Biochemist: A tyrosine juts from a helix of our target, a type II toxin-antitoxin RelE/ParE family toxin from Sphingobacteriaceae. The site spans that helix, an adjoining strand and a second helix, and our binder is a nanobody.

Target: MAKRRLVISRSAYLDIDRIVEFNNTRNQSDTYSKKIIKGLFSYFNVLIVNPNIGIKTNDPKVLLLVWDLFYILYEVSNNLIIILSIYHQKENLKR

Starting nanobody: QVQLQESGGGLVQPGGSLRLSCAASGRTFSIIATSWFRQAPGKEREFVAVAYKIGGFTFYADSVQGRFTVSRDDAKNTVYLQMNSLKPEDTAVYYCAIQDLDSEEDTFDYWGQGTQVTVSS

Predicted starting complex, target first:
Amino acid sequence: MAKRRLVISRSAYLDIDRIVEFNNTRNQSDTYSKKIIKGLFSYFNVLIVNPNIGIKTNDPKVLLLVWDLFYILYEVSNNLIIILSIYHQKENLKR
Amino acid sequence: QVQLQESGGGLVQPGGSLRLSCAASGRTFSIIATSWFRQAPGKEREFVAVAYKIGGFTFYADSVQGRFTVSRDDAKNTVYLQMNSLKPEDTAVYYCAIQDLDSEEDTFDYWGQGTQVTVSS
Repeated sequence: MAKRRLVISRSAYLDIDRIVEFNNTRNQSDTYSKKIIKGLFSYFNVLIVNPNIGIKTNDPKVLLLVWDLFYILYEVSNNLIIILSIYHQKENLKR
Repeated sequence: QVQLQESGGGLVQPGGSLRLSCAASGRTFSIIATSWFRQAPGKEREFVAVAYKIGGFTFYADSVQGRFTVSRDDAKNTVYLQMNSLKPEDTAVYYCAIQDLDSEEDTFDYWGQGTQVTVSS
């Protein structure tokens, strides 16, 4: 079993921060955002074990993992799994 | 800019323990992750562990999983690497590196000078 280092890109980190701030502000509580973070990082560990479980996207280097209400875009290389972006399924994003 | 200072290296016998420190100064509020890497003579630098600021999440290389623990002290802007059950193959220069929110490129933008860990009888 090959183990790769997981890297959260600057863009993905800002995405997580945006999601946390949105939910903390809306809920006036960090309870839900803590669950989101715990779930996301649990699934990052799944990618380390099974890096090719994602769905192919239009970009051949980019895979999509769906978790709960979130899309996680990531890239797999020889030594790295790079989390590229994270967004909520209801965000108005161009695909 | 961020400055990193590693400390805590030294000579230890197999089975022993050391705690490395990585103290950050400067614009530390923009640090999003702190990692430890190591490089043994004649080998490529390898990843050891990372601590993310969000969620307090950590990841470890297989070779150190269960023996090393990375932790953060936000009040001191310091990240620690607790190394237990040390083996001769852990002998290396250990570097800390940070991923900065304000940097435009790469995973880890700033590196410390390194601290030597030697595990020998």

Structural biologist: Every structure and binding outcome here is predicted from a modelled interface, not measured. Numbering is sequential along each chain, without an antibody scheme. Each design is compared with the parent, the best so far.

Biochemist: In CDR2, binder Phe59 packs against target Leu6, Phe41, Asn45 and Ile48. Does F59Q give better affinity?

Structural biologist: Yes, better predicted affinity, and it carries forward. Gln59 hydrogen-bonds to the target backbone at Arg4 and Leu6 and touches Arg5 and Ile48. An amide probably suits the strand's available backbone groups, which a phenyl ring cannot satisfy.

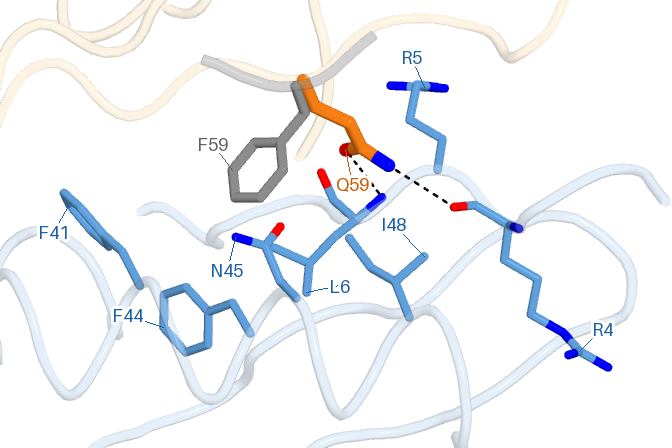
F59Q beside target Arg4, Leu6 and Ile48, with the old side chain gray, the new orange and target residues blue. In every panel, a dashed line is a polar contact in that particular model; the text counts only contacts that most of the models share.

Biochemist: Binder Tyr52 rests against target Ile8 and hydrogen-bonds to its backbone. Does Y52K improve recognition?

Structural biologist: No, predicted recognition worsens greatly. No reliable pose emerges, but flexible, charged lysine is presumably a poor substitute for a hydroxyl held on a rigid ring.

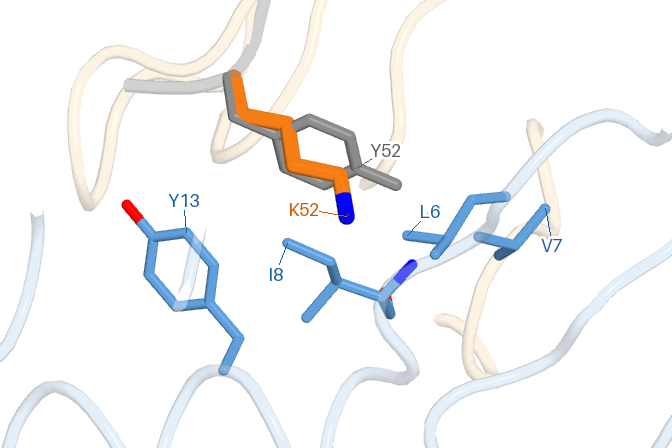
Y52K overlaid on the parent's pose, near target Ile8 and Tyr13.

Biochemist: In CDR1, Ile32 touches that helical target tyrosine, Tyr13. Imagine changing only I32Y. How would affinity compare?

Structural biologist: It is predicted higher, making this the parent. Tyr32 keeps the Tyr13 contact, lies against target Arg10 and hydrogen-bonds to the backbone of Ile8 and Arg10. Its reach likely lets it combine packing with polar anchoring.

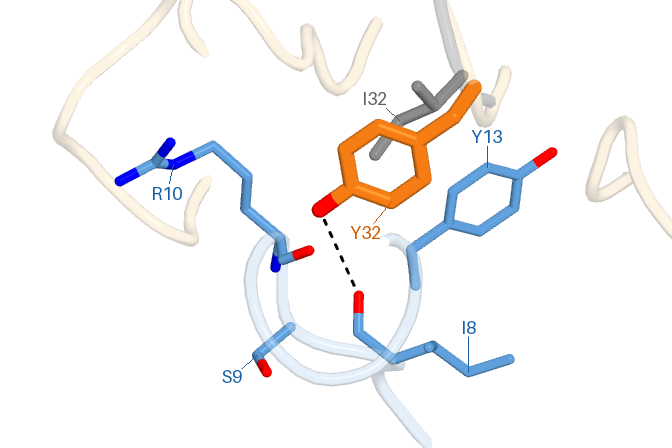
I32Y with target Ile8, Arg10 and Tyr13.

Biochemist: Gln99 in CDR3 also hydrogen-bonds to the backbone of target Ile8. Would Q99I be a gain or a loss?

Structural biologist: A large predicted loss. Ile99 makes no lasting target contact, and its hydrocarbon side chain probably leaves that backbone group without a partner.

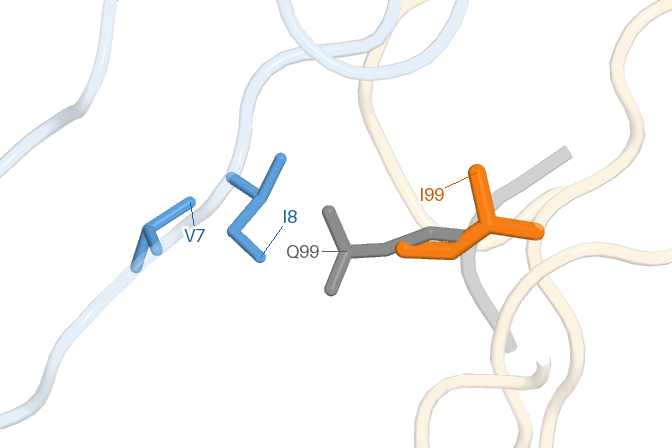
Q99I with target Val7 and Ile8.

Biochemist: Binder Phe108 only grazes target Arg5. Is F108W a help, a hindrance or neither?

Structural biologist: A hindrance to predicted binding. Trp108 does settle against Arg5, so the contacts don't explain the decline.

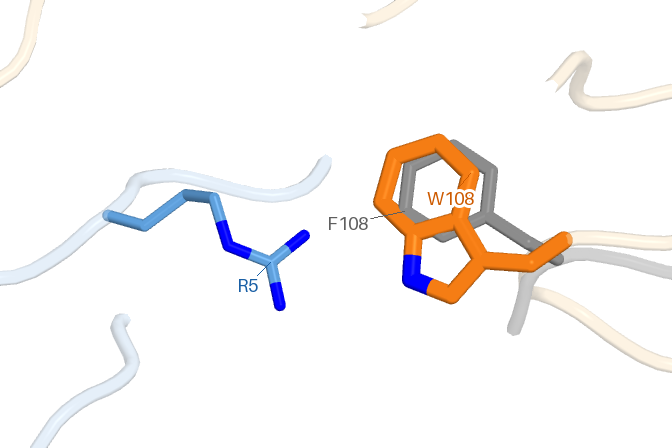
F108W with target Arg5.

Biochemist: Back to binder Tyr52 and its hold on target Ile8. Does Y52L give better affinity?

Structural biologist: No, far poorer computed affinity, with no dependable pose. Hydrophobicity alone seems insufficient, since leucine offers neither ring nor hydroxyl.

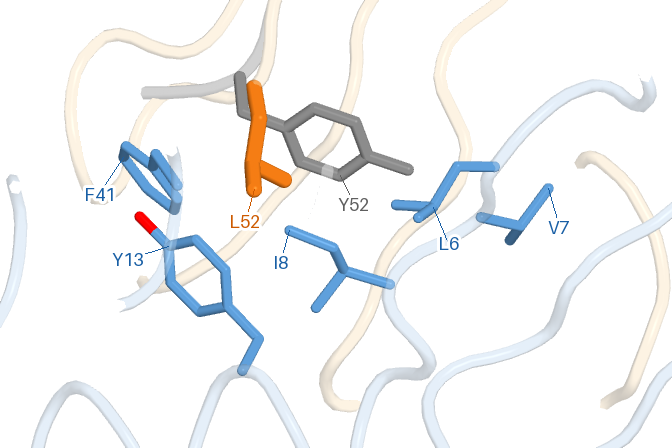
Y52L overlaid on the parent's pose, near target Ile8 and Phe41.

Biochemist: Binder Gln59 bonds to the backbone of target Arg4 and Leu6. Does Q59M improve recognition?

Structural biologist: No, modelled recognition worsens. Met59 touches target Arg5, Leu6 and Ile48, but both hydrogen bonds vanish. Methionine is similar in size, which suggests that glutamine's advantage is its amide.

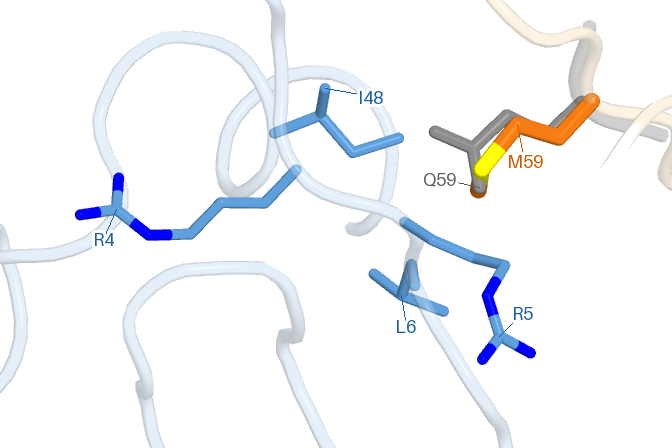
Q59M with target Arg4, Arg5, Leu6 and Ile48.

Biochemist: Binder Tyr32 bonds to target Ile8 and Arg10, while binder Leu101 leans on target Tyr13 and Leu14. Imagine Y32T/L101Y. How would affinity compare?

Structural biologist: Much lower, by prediction, and the pose is uncertain. Threonine is probably too short to make tyrosine's bonds, though either substitution could be responsible.

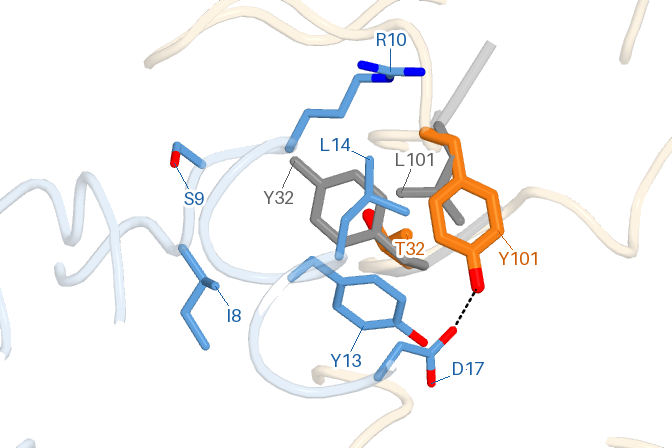
Y32T/L101Y with target Ile8, Arg10, Tyr13 and Leu14.

Biochemist: Q99V/L101Y changes that same leucine and the glutamine bonded to target Ile8. Gain or loss?

Structural biologist: A large computed loss, without a trustworthy pose. Valine, like isoleucine, cannot supply glutamine's hydrogen bond. That may be enough to explain it, so the effect of L101Y alone remains unknown.

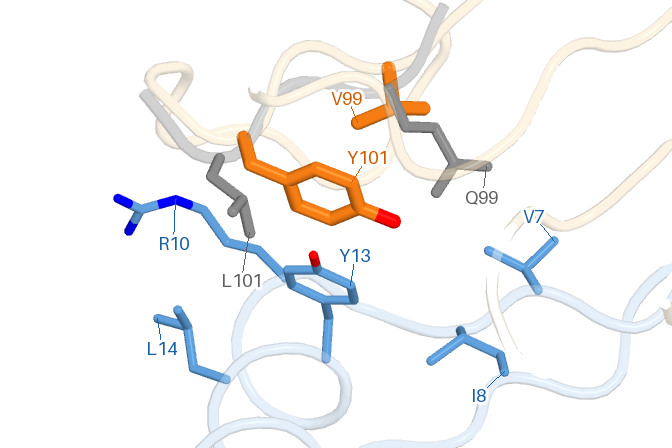
Q99V/L101Y with target Ile8, Tyr13 and Leu14.

Biochemist: Binder Ile54 contacts target Tyr13 and Ile37, and its backbone hydrogen-bonds to Tyr13. Your verdict on I54F?

Structural biologist: A predicted hindrance. Phe54 reaches target Ile8, Tyr13, Ile16 and Phe41, but loses the hydrogen bond and the Ile37 contact. The ring may shift the loop, so touching more residues need not mean fitting better.

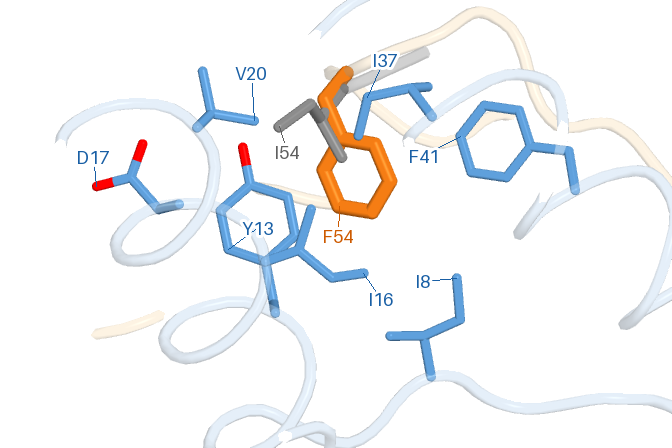
I54F with target Ile8, Tyr13, Ile16, Ile37 and Phe41.

Biochemist: Does I54W, replacing the same isoleucine beside target Tyr13 and Ile37, give better affinity?

Structural biologist: No, far poorer predicted affinity. Trp54 lies against target Tyr13 and Asp17, again without the backbone bond. The still larger ring probably fits this hydrophobic patch even less well.

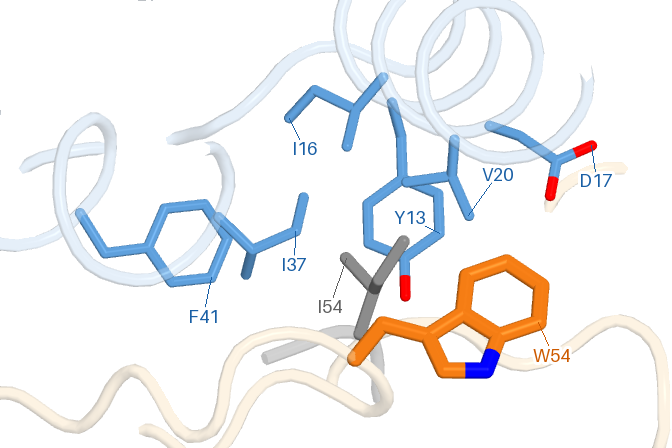
I54W with target Tyr13, Asp17 and Ile37.

Biochemist: Binder Lys53 just brushes target Tyr13, while its neighbour Tyr52 bonds to target Ile8. Does Y52L/K53G improve recognition?

Structural biologist: No, predicted recognition worsens sharply, and no convincing pose appears. Y52L does that alone, so any flexibility from glycine apparently fails to compensate.

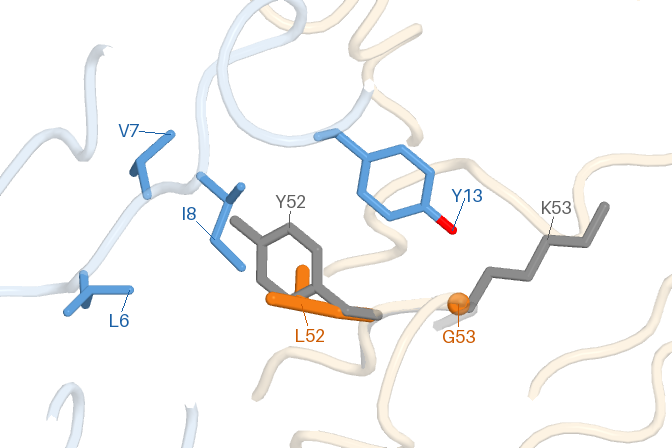
Y52L/K53G overlaid on the parent's pose, near target Ile8 and Tyr13.

Biochemist: Binder Gly56 scarcely reaches target Phe41. Imagine only G56D. How would affinity compare?

Structural biologist: It is predicted to be roughly unchanged, so the parent stays. Asp56 finds no stable target partner and may simply face solvent.

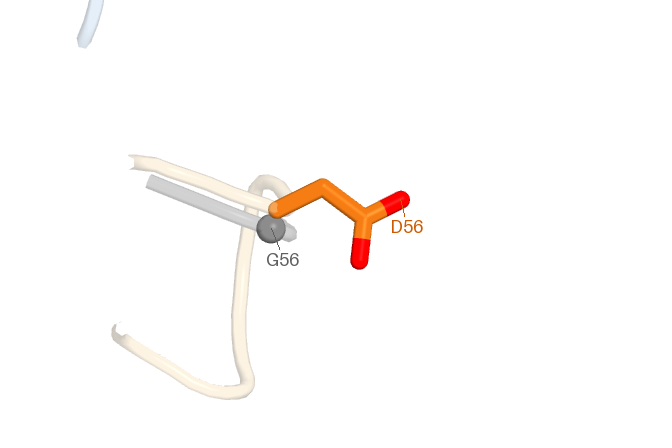
G56D, with no target residue close enough to draw.

Biochemist: Binder Ile54 sits against target Tyr13 and Ile37, whereas Asp109 in CDR3 has no consistent contact. Would I54L/D109E be a gain or a loss?

Structural biologist: A predicted gain, and both carry forward. Leu54 retains those contacts and the backbone bond while adding target Ile16. Glu109 forms a salt bridge with target Arg5. Binder Asp106 also gains a salt bridge and a backbone-to-backbone bond with target Arg10, plus a bond to the backbone of target Ser11. Leucine's shape and glutamate's extra reach could both help, but their contributions cannot be separated.

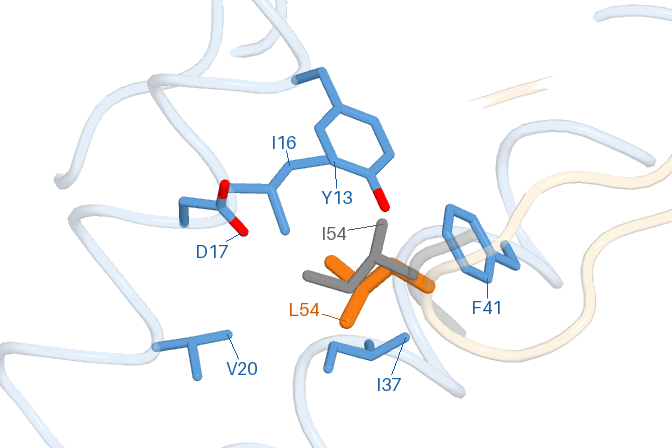
I54L with target Tyr13, Ile16 and Ile37.

Biochemist: Binder Tyr32 bonds to the target backbone at Ile8 and Arg10 and rests on Arg10 and Tyr13. Does Y32N improve recognition?

Structural biologist: No, computed recognition is far worse. Asn32 keeps only the Tyr13 contact. Although polar, it is probably too short to reach those backbone groups.

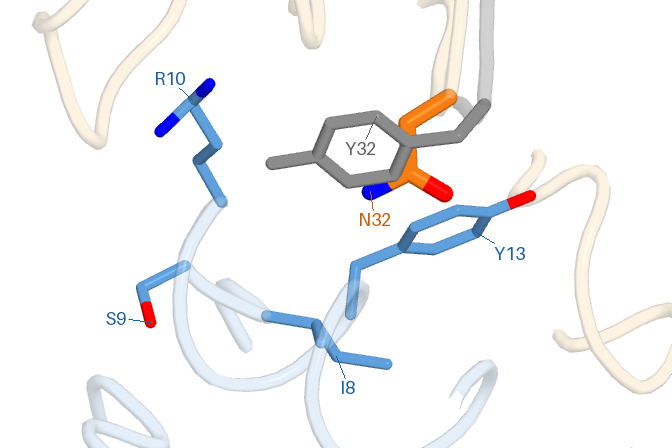
Y32N with target Ile8, Arg10 and Tyr13.

Biochemist: Binder Glu109 pairs with target Arg5. With E109H alone, how would affinity compare?

Structural biologist: Lower than the parent's, by prediction. His109 holds no steady contact, and binder Asp106 loses its recently gained bonds to target Arg10 and Ser11. The Arg5 salt bridge may therefore help position CDR3.

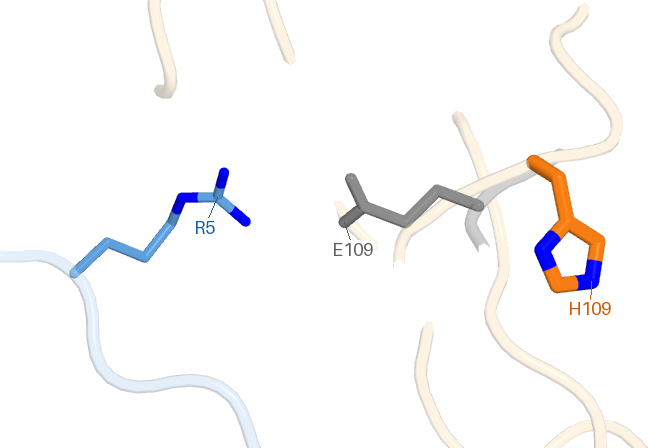
E109H with target Arg5.

Biochemist: Binder Tyr52 bonds to target Ile8, and binder Phe57 covers target Leu6, Phe41 and Phe44. Is Y52H/F57L a help, a hindrance or neither?

Structural biologist: A modelled hindrance. His52 touches Ile8 without the hydrogen bond, Leu57 keeps only Phe41, and binder Asp106 loses its salt bridge. Both smaller side chains may fall short, but neither can be blamed alone.

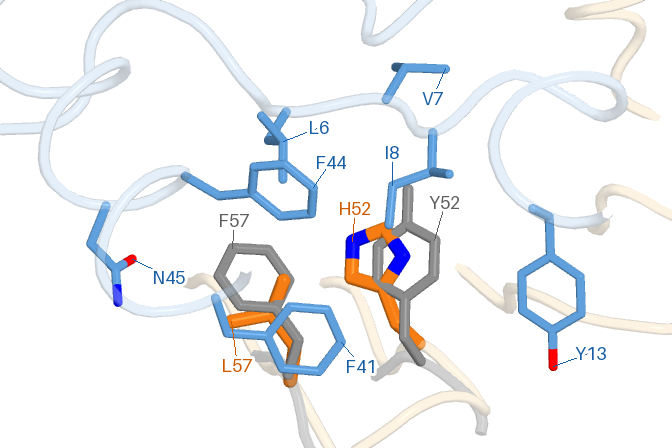
Y52H/F57L with target Leu6, Ile8, Phe41 and Phe44.

Biochemist: Which design is best overall?

Structural biologist: The one carrying I32Y/I54L/F59Q/D109E. It is predicted to bind far better than the starting nanobody, with a confidently modelled interface.

Its sequence: QVQLQESGGGLVQPGGSLRLSCAASGRTFSIYATSWFRQAPGKEREFVAVAYKLGGFTQYADSVQGRFTVSRDDAKNTVYLQMNSLKPEDTAVYYCAIQDLDSEEDTFEYWGQGTQVTVSS

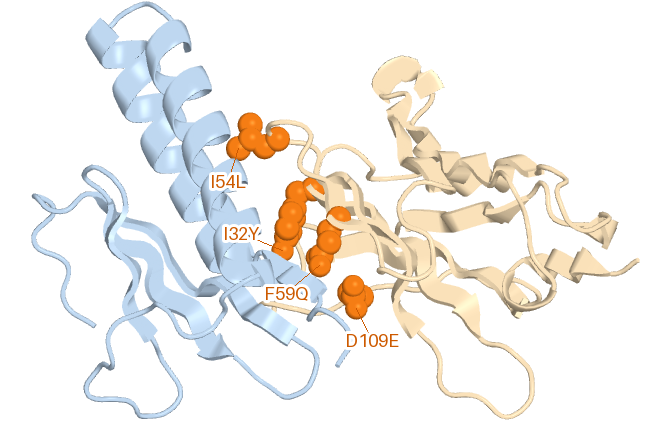
The final complex, with the target pale blue, the binder pale orange and side chains that differ from the start as orange spheres.

Biochemist: So what does this target want from a binder?

Structural biologist: Above all, the predictions favor side chains that hydrogen-bond to its backbone. Binder Gln59 serves target Arg4 and Leu6, while binder Tyr32, Tyr52 and Gln99 converge on target Ile8, with Tyr32 also reaching Arg10. These positions appear to need both a polar tip and the length to place it.

Around them, the models favor hydrophobic packing of suitable size: aliphatic Leu54 against target Tyr13, Ile16 and Ile37, with binder Phe57 over target Leu6, Phe41 and Phe44, and binder Leu101 on target Tyr13 and Leu14. Those last two binder positions never change alone, so their preferences are less certain.

Acidic binder residues meet the target's positive charges: Glu109 pairs with Arg5, Asp106 with Arg10 and Asp62 with Lys3. Framework Phe37 and Phe47 also lie against Arg5, though they and the two aspartates go untested.

On the binder, the predictions argue against hydrophobic replacements at 52, 59 and 99, lysine at 52, short side chains at 32, aromatic bulk at 54, tryptophan at 108 and giving up the glutamate at 109.